Mutations at the interface between a nanobody and a DUF3781 protein

The site considered here, on the DUF3781 domain-containing protein of Loigolactobacillus backii, poses a mixed chemical problem. A helical face and neighbouring loops and strands set nonpolar side chains among aspartates and amides, so a binder must cover hydrophobic surface while finding partners for the polar groups beside it. All structures and binding outcomes below are predictions, unsupported by any affinity measurement.

Target sequence: MLTQVTELGHCKGSEIKEYLQKKLSHISSLNSLKHEITNSVCYTLLVYNRINKKLKKAFTNHQIEDLVKACINDADSILKKGKNYYVNCSNPGISLTINANNYRVITANNLC

Starting nanobody: EVQLVESGGGLVQAGGSLRLSCVASGIDVKRSFYAWYRQPPGNERDWVATIMSRSSIYADSVKGRFTVSRDNAKNTLYLQMNSLEPEDTATYYCWDLMNNIWGQGTLVTVSS

This is the structural model for those sequences.
């Protein structure tokens, strides 16, 4: 978790602590959002076919739900734009669009 | 062509351990997500664990007992199974999420 910091009461230690706290706060914020979305996502009957069409795959409904949860948990970024979350997984290159108010999965796209 | 071959299954006593392997060919394992599923006799396939680019997630029933890992140099996924219970008896499959490819499965039998 924390790196070794052995120097007591020095300005150097204070600067390192502040840097680590900023890093941990950012990671915690993204992880908190991942948990919020993962616990709330829902699917309309039509979205399964849309996702298969967009990704050019023939997944079952359960496979799509597993893929969506995996992408949310491994996302590089989650951006809220308008009424939607855009969940980006640069590897393997998928973006999810999820309604930020009701957590419906709207679509998925391959990232070029 | 992409192929997945599982191995390492067998008969083990309750409380024992096994490590399953899933060797991929025709793709680098680092370019996809991989999941382990299991199919108990007479039942449907159940999700066990998924390994992603930066993290892994587990079904509640195996959390703390099973560990999924990846060796990119050997192009192999592993499932380390500890503290095995008779309820873990199943055929175990690996699944390449992004390519939607399944392996043939490997049978694990846990005797009481």
């Amino acid at each position: 978790m924390l790196t070794q910091v052995t120097e007591l009461g020095h300005c150097k230690g204070s600067e390192i602590k502040e840097y680590l706290q900023k890093k941990l706060s950012h990671i915690s914020s993204l992880n908190s959002l991942k948990h919020e979305i993962t616990n709330s996502v829902c699917y309309t009957l039509l979205v399964y076919n849309r996702i298969n069409k967009k990704l050019k795959k023939a997944f079952t409904n359960h496979q799509i739900e597993d893929l969506v949860k995996a992408c949310i948990n491994d996302a590089d970024s989650i951006l809220k734009k308008g009424k939607n979350y855009y969940v980006n997984c640069s590897n393997p290159g998928i973006s999810l669009t999820i309604n930020a108010n009701n957590y419906r999965v709207i679509t998925a796209n391959n990232l070029c | 062509e992409v192929q997945l071959v599982e191995s390492g299954g067998g008969l083990v006593q309750a409380g024992g351990s096994l490590r399953l392997s899933c060797v991929a060919s025709g793709i680098d394992v680092k370019r996809s997500f991989y999941a382990w599923y299991r199919q108990p006799p007479g039942n449907e396939r159940d999700w066990v664990a998924t390994i992603m680019s930066r993290s892994s997630i587990y079904a509640d029933s195996v959390k703390g007992r099973f560990t999924v890992s990846r060796d990119n140099a050997k192009n192999t996924l592993y499932l380390q199974m500890n503290s095995l219970e008779p309820e873990d008896t199943a055929t175990y499959y690996c699944w390449d999420l992004m390519n939607n490819i399944w392996g043939q499965g490997t049978l694990v039998t846990v005797s009481s």

Residues are numbered sequentially along each chain, without an antibody numbering scheme. Initially, the binder's CDR1 lies against target A70, C71, D74, N91 and P92, CDR2 gathers around target D74, and CDR3 reaches target K57, F59, Q63, L67, P92 and I94. Framework Y37 hydrogen-bonds to target D66. Every mutation is in the binder, and each design is built on and compared with the template, the best design so far.

1. With R31V and S53D, predicted binding is essentially unchanged, and the template stays. CDR1 position 31 only grazes target N91 and P92 as either residue. In CDR2, aspartate loses serine's hydrogen bond to the target N91 backbone and sits near the like charge of target D74, but still bonds to and now packs against N91, which may compensate.

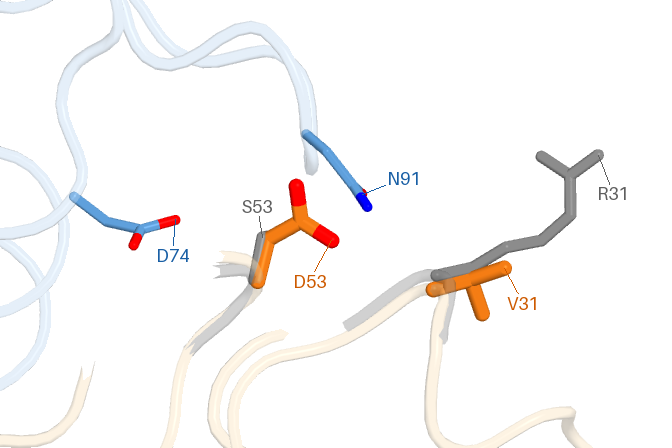
S53D and R31V near target D74 and N91, with old side chains gray, new ones orange and target residues blue. Dashes in these pictures mark polar contacts in a single prediction; a bond that most other predictions lack is treated as absent in the text.

2. R54V with L97F ranks worse and is set aside. In the template, CDR2 R54 forms a salt bridge with target D76 and hydrogen bonds to target D74 and A75, while CDR3 L97 packs against target L67. The mutant has no reliably modelled pose, so neither mutation can be singled out.

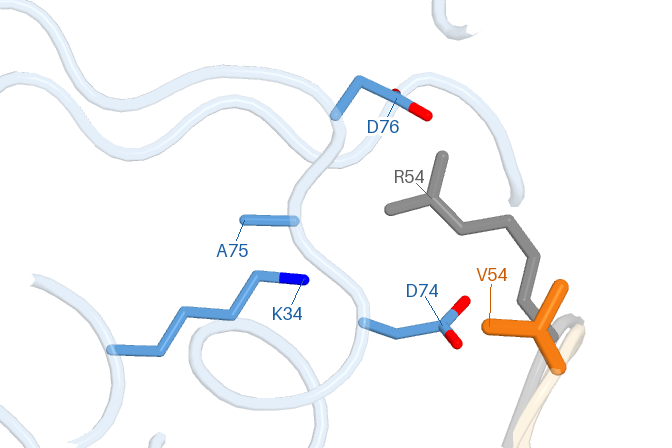
R54V beside target K34, D74, A75 and D76.

3. F33V with N100L underperforms badly in silico. These mutations remove a CDR1 ring lying on target A70, C71, D74 and P92 and a CDR3 amide that hydrogen-bonds to target Q63. Either loss could matter, but the mutant's placement is too uncertain to interpret.

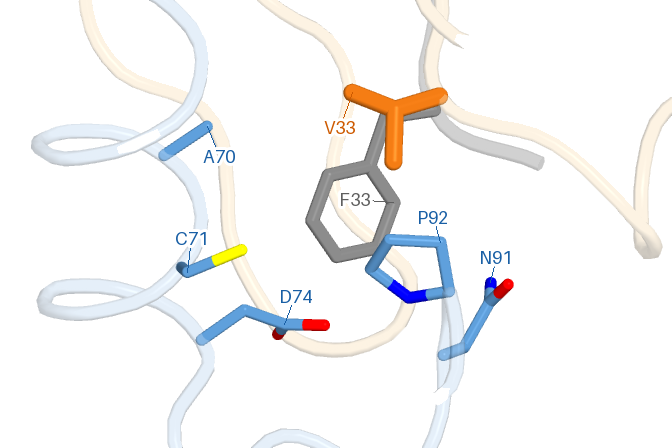
F33V with target A70, C71, D74, N91 and P92.

4. R31N leaves computed binding about where it was and is not adopted. Asparagine merely brushes target P92, and binder F33 adds a contact with target C89. The long, charged arginine appears to contribute little at this peripheral position.

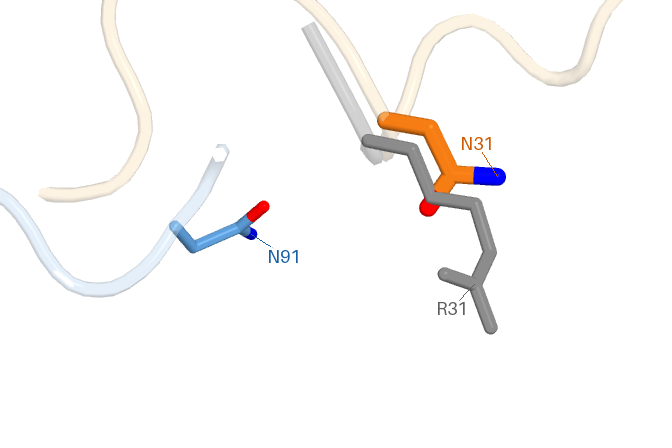
R31N near target N91.

5. R54H with I57L, both in CDR2, greatly improves predicted binding, and this design becomes the template. Histidine keeps the main-chain hydrogen bond to target D74 and packs against that residue, giving up the salt bridge to target D76 but also arginine's proximity to the positive target K34. Leucine settles against target N73, which isoleucine hardly reached, while binder M52 loses its contact there. Relieved repulsion and closer packing are both plausible causes, and the pair cannot separate them.

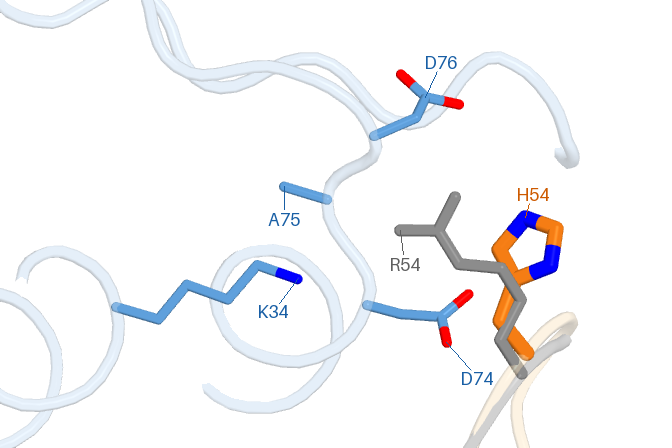
R54H beside target K34, D74, A75 and D76.

6. Computed binding goes down sharply with R31G and F33L, which are discarded. No dependable pose emerges. Because position 31 has tolerated other residues, suspicion falls on the loss of the F33 ring, although glycine could also loosen CDR1.

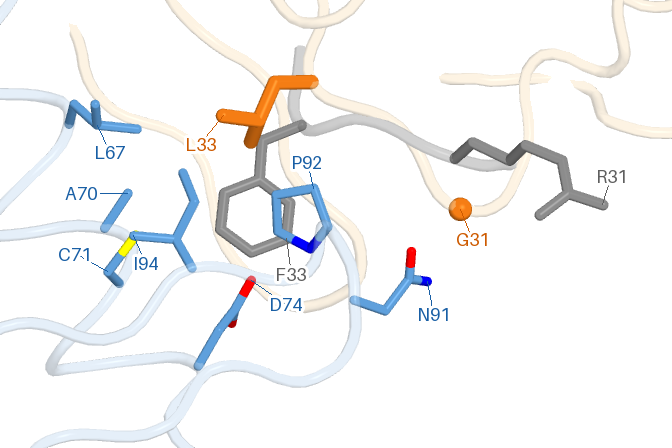
F33L and R31G with target L67, A70, C71, D74, N91, P92 and I94.

7. S32I is predicted to weaken binding severely. This CDR1 serine has only marginal contact with target P92, and the mutant cannot be placed with confidence, so the contacts offer no explanation. A bulky, branched side chain may crowd the loop or alter its shape.

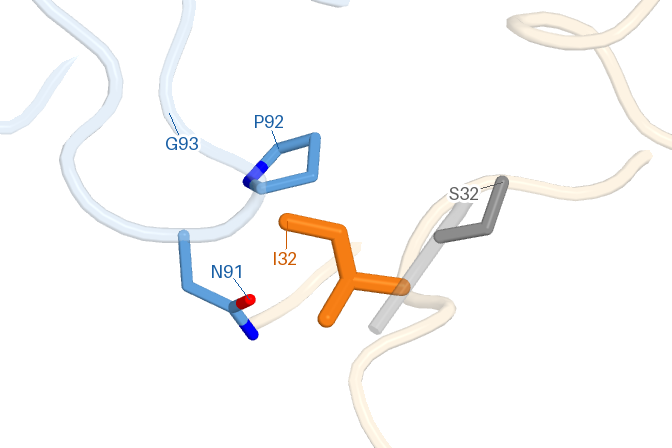
S32I, laid onto the earlier design's pose, near target N91, P92 and G93.

8. R31K with L57T ranks below the template. Lysine, like arginine, only skims target N91 and P92. The shorter threonine largely withdraws from target N73, and binder M52 resumes contact there. Lost leucine packing is the likelier cause, though it is not tested alone.

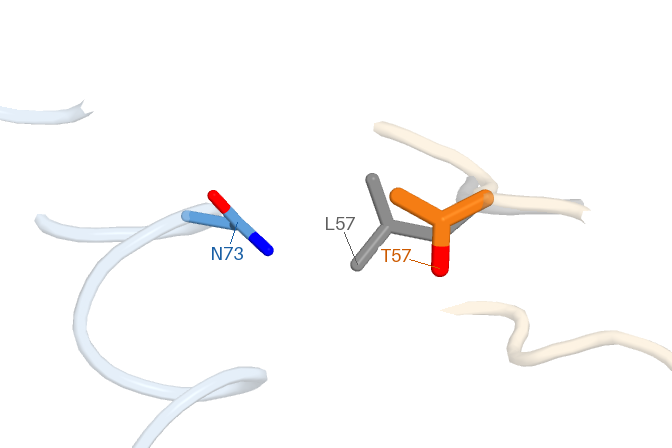
L57T beside target N73.

9. S53A reduces predicted binding. Alanine retains the main-chain hydrogen bond to target D74 and rests against target N91, but both of serine's hydrogen bonds to N91 disappear. Since aspartate keeps one of them and is tolerated in design 1, this position seems to need a polar partner for N91.

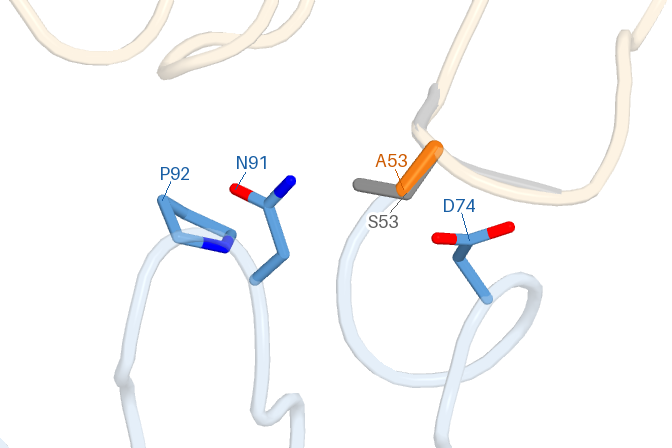
S53A with target D74, N91 and P92.

10. L97M strongly outperforms the template in silico and replaces it, carrying H54 and L57 forward. Leucine packs only against target L67, whereas methionine covers both L67 and D66. Its longer, flexible, unbranched side chain probably follows the helix surface more closely.

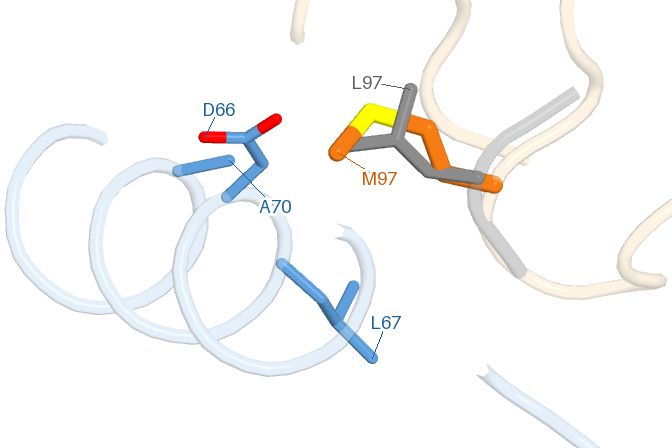
L97M against target D66, L67 and A70.

11. With H54M and L57Y, predicted binding is much reduced. Methionine keeps the main-chain bond to target D74 without histidine's packing, and tyrosine passes loosely over target D66, K69, A70 and N73. Binder S55 loses both hydrogen bonds to D74, although binder S53 gains one and M52 returns to target N73. The pattern suggests that CDR2 has shifted, through either mutation or both.

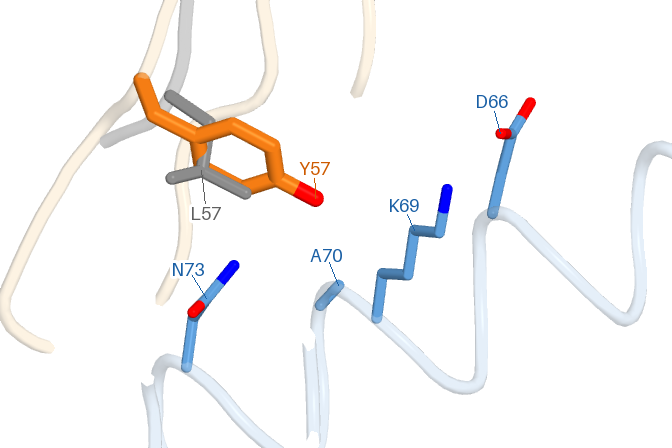
L57Y near target D66, K69, A70 and N73.

12. K30N with F33Y ranks level with the template, which is retained. CDR1 position 30 bonds to target N91 through its main chain, as asparagine does equally well. Tyrosine preserves all the phenylalanine packing and adds a hydrogen bond to target D74, with no evident net benefit in this pair.

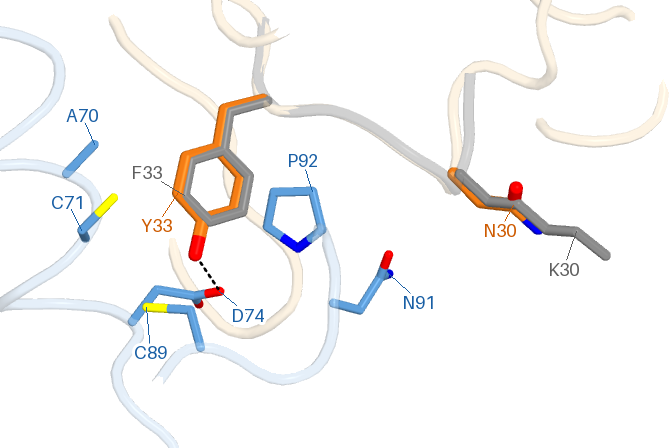
F33Y and K30N with target A70, C71, D74, C89, N91 and P92.

13. N100L alone sends computed binding far down. In the current template, the asparagine hydrogen-bonds to target Q63 and the target A58 backbone while packing against target F59. Leucine keeps only the packing. Binder W95 also leaves F59 and binder S53 loses its bond to the target N91 backbone, despite small gains elsewhere. The amide apparently anchors CDR3 in a way that a similarly sized hydrocarbon cannot.

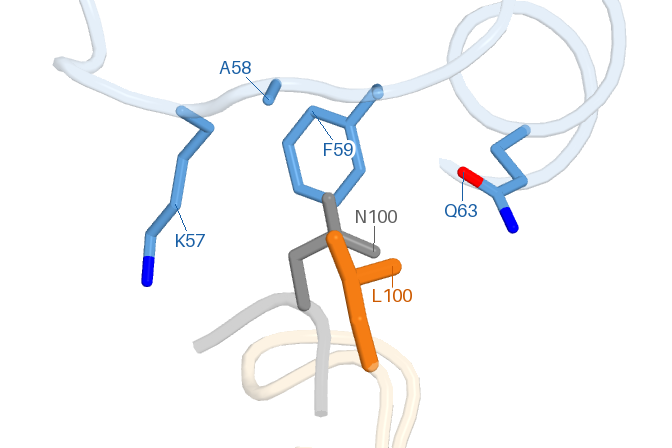
N100L with target K57, A58, F59 and Q63.

14. F33L with S53G ranks far worse. The pair removes the aromatic ring and the hydroxyl that bonds to target N91, and the resulting pose is unreliable. Design 9 suggests a cost for the hydroxyl, but each mutation's share is unknown.

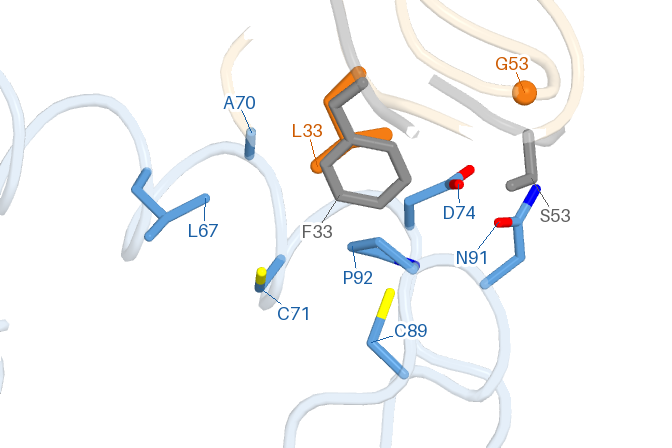
F33L and S53G with target L67, A70, C71, D74, C89, N91 and P92.

15. M52N is predicted to weaken binding. In CDR2, methionine packs against target A70 and D74; asparagine keeps the D74 contact but exchanges the A70 packing for a hydrogen bond to its backbone. Binder M97 now reaches A70, and F33 reaches target C89, yet nonpolar cover from position 52 seems to be worth more.

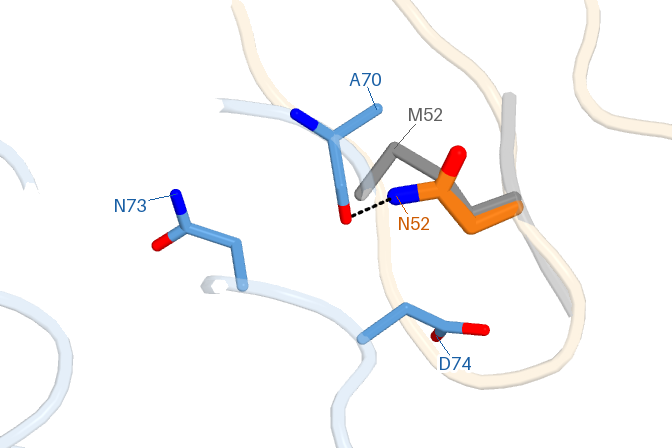
M52N beside target A70, N73 and D74.

16. F33V alone underperforms by a wide margin in silico. Valine holds only target P92, abandoning A70, C71 and D74. Hydrogen bonds from binder S53 and N100 to the target backbone also vanish, while M98 gains one to target K57. Hydrophobicity alone appears insufficient: a broad ring is probably needed to span helix and loop, consistent with the tolerance of tyrosine and the poor ranking of both L33 designs.

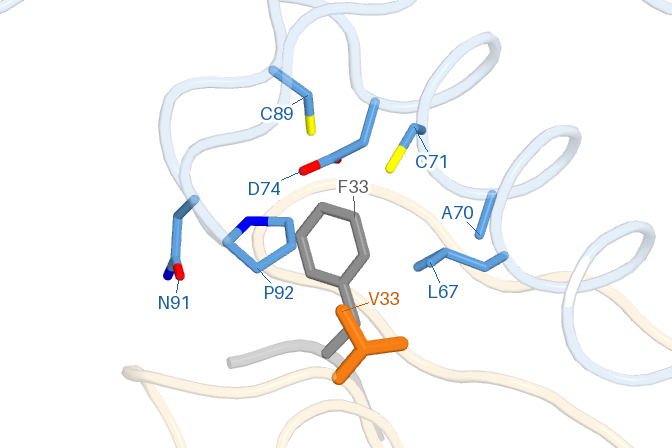
F33V with target L67, A70, C71, D74, C89, N91 and P92.

17. H54N makes no appreciable difference to predicted binding, so histidine stays. Asparagine keeps the main-chain bond to target D74 but not the packing. The histidine ring therefore looks dispensable, which suggests that the gain in design 5 owes more to removing arginine or introducing L57.

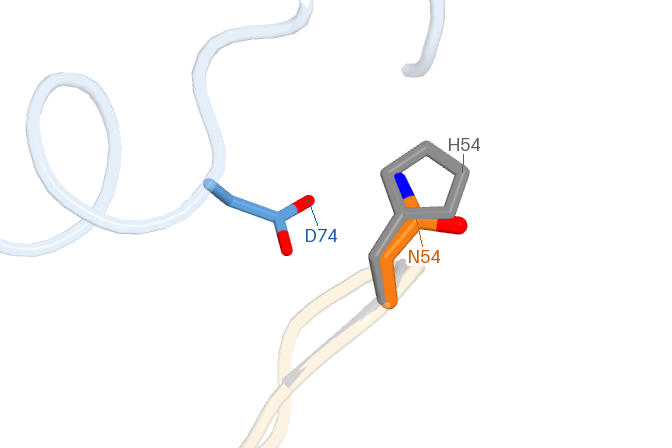
H54N beside target D74.

18. For S55Y with M98R, computed binding goes down steeply. In CDR2, tyrosine forfeits both of serine's hydrogen bonds to target D74 and packs against target N73, which binder L57 no longer does. In CDR3, arginine retains methionine's packing on target P92 and I94 and adds hydrogen bonds to the P92 backbone and target N110. Disruption around D74 is the more visible cost, but a charge beside nonpolar residues may also contribute.

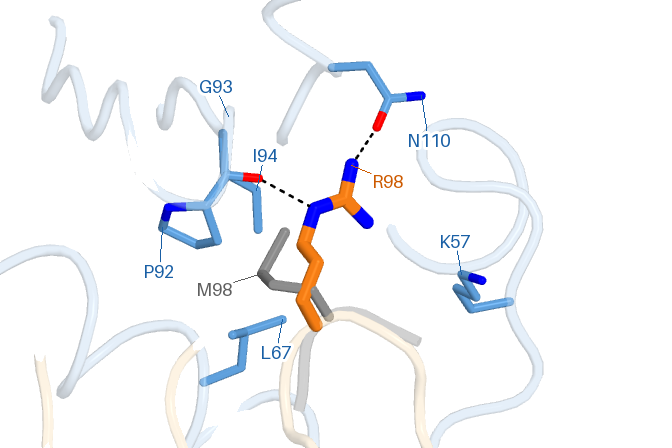
M98R with target K57, L67, P92, G93, I94 and N110.

The best design overall is design 10, which carries R54H, I57L and L97M, ranks far above the starting nanobody and has a confidently modelled interface.

Final nanobody: EVQLVESGGGLVQAGGSLRLSCVASGIDVKRSFYAWYRQPPGNERDWVATIMSHSSLYADSVKGRFTVSRDNAKNTLYLQMNSLEPEDTATYYCWDMMNNIWGQGTLVTVSS

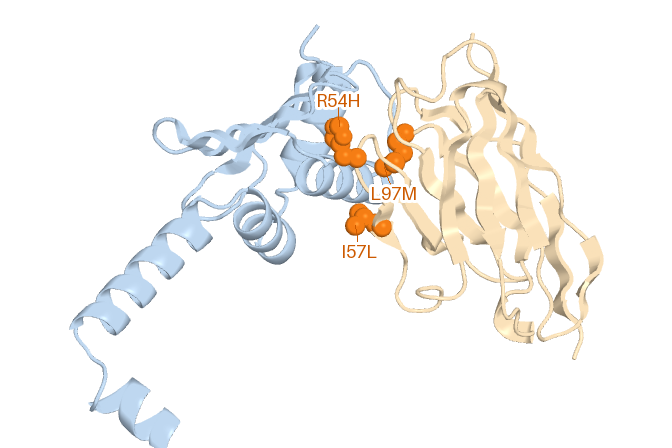
The final complex, with the target pale blue, the binder pale orange and side chains that differ from the start as orange spheres.

The predictions favor an aromatic ring at binder position 33, spanning target A70, C71, D74 and P92, with methionines at 52 over target A70 and at 97 along target D66 and L67. They favor hydrogen-bonding side chains at 53 for target N91, at 100 for target A58 and Q63 and, less certainly, a small serine at 55 for target D74. Histidine or asparagine suits position 54, and leucine at 57 against target N73 is supported only by paired mutations. Binder Y37, W95 and M98 complete the modelled interface but are never varied alone, while positions 30 and 31 appear permissive. The changes to avoid are shrinking 33, enlarging 32 to isoleucine, replacing methionine 52 with asparagine, and stripping the polar groups from 53 or 100.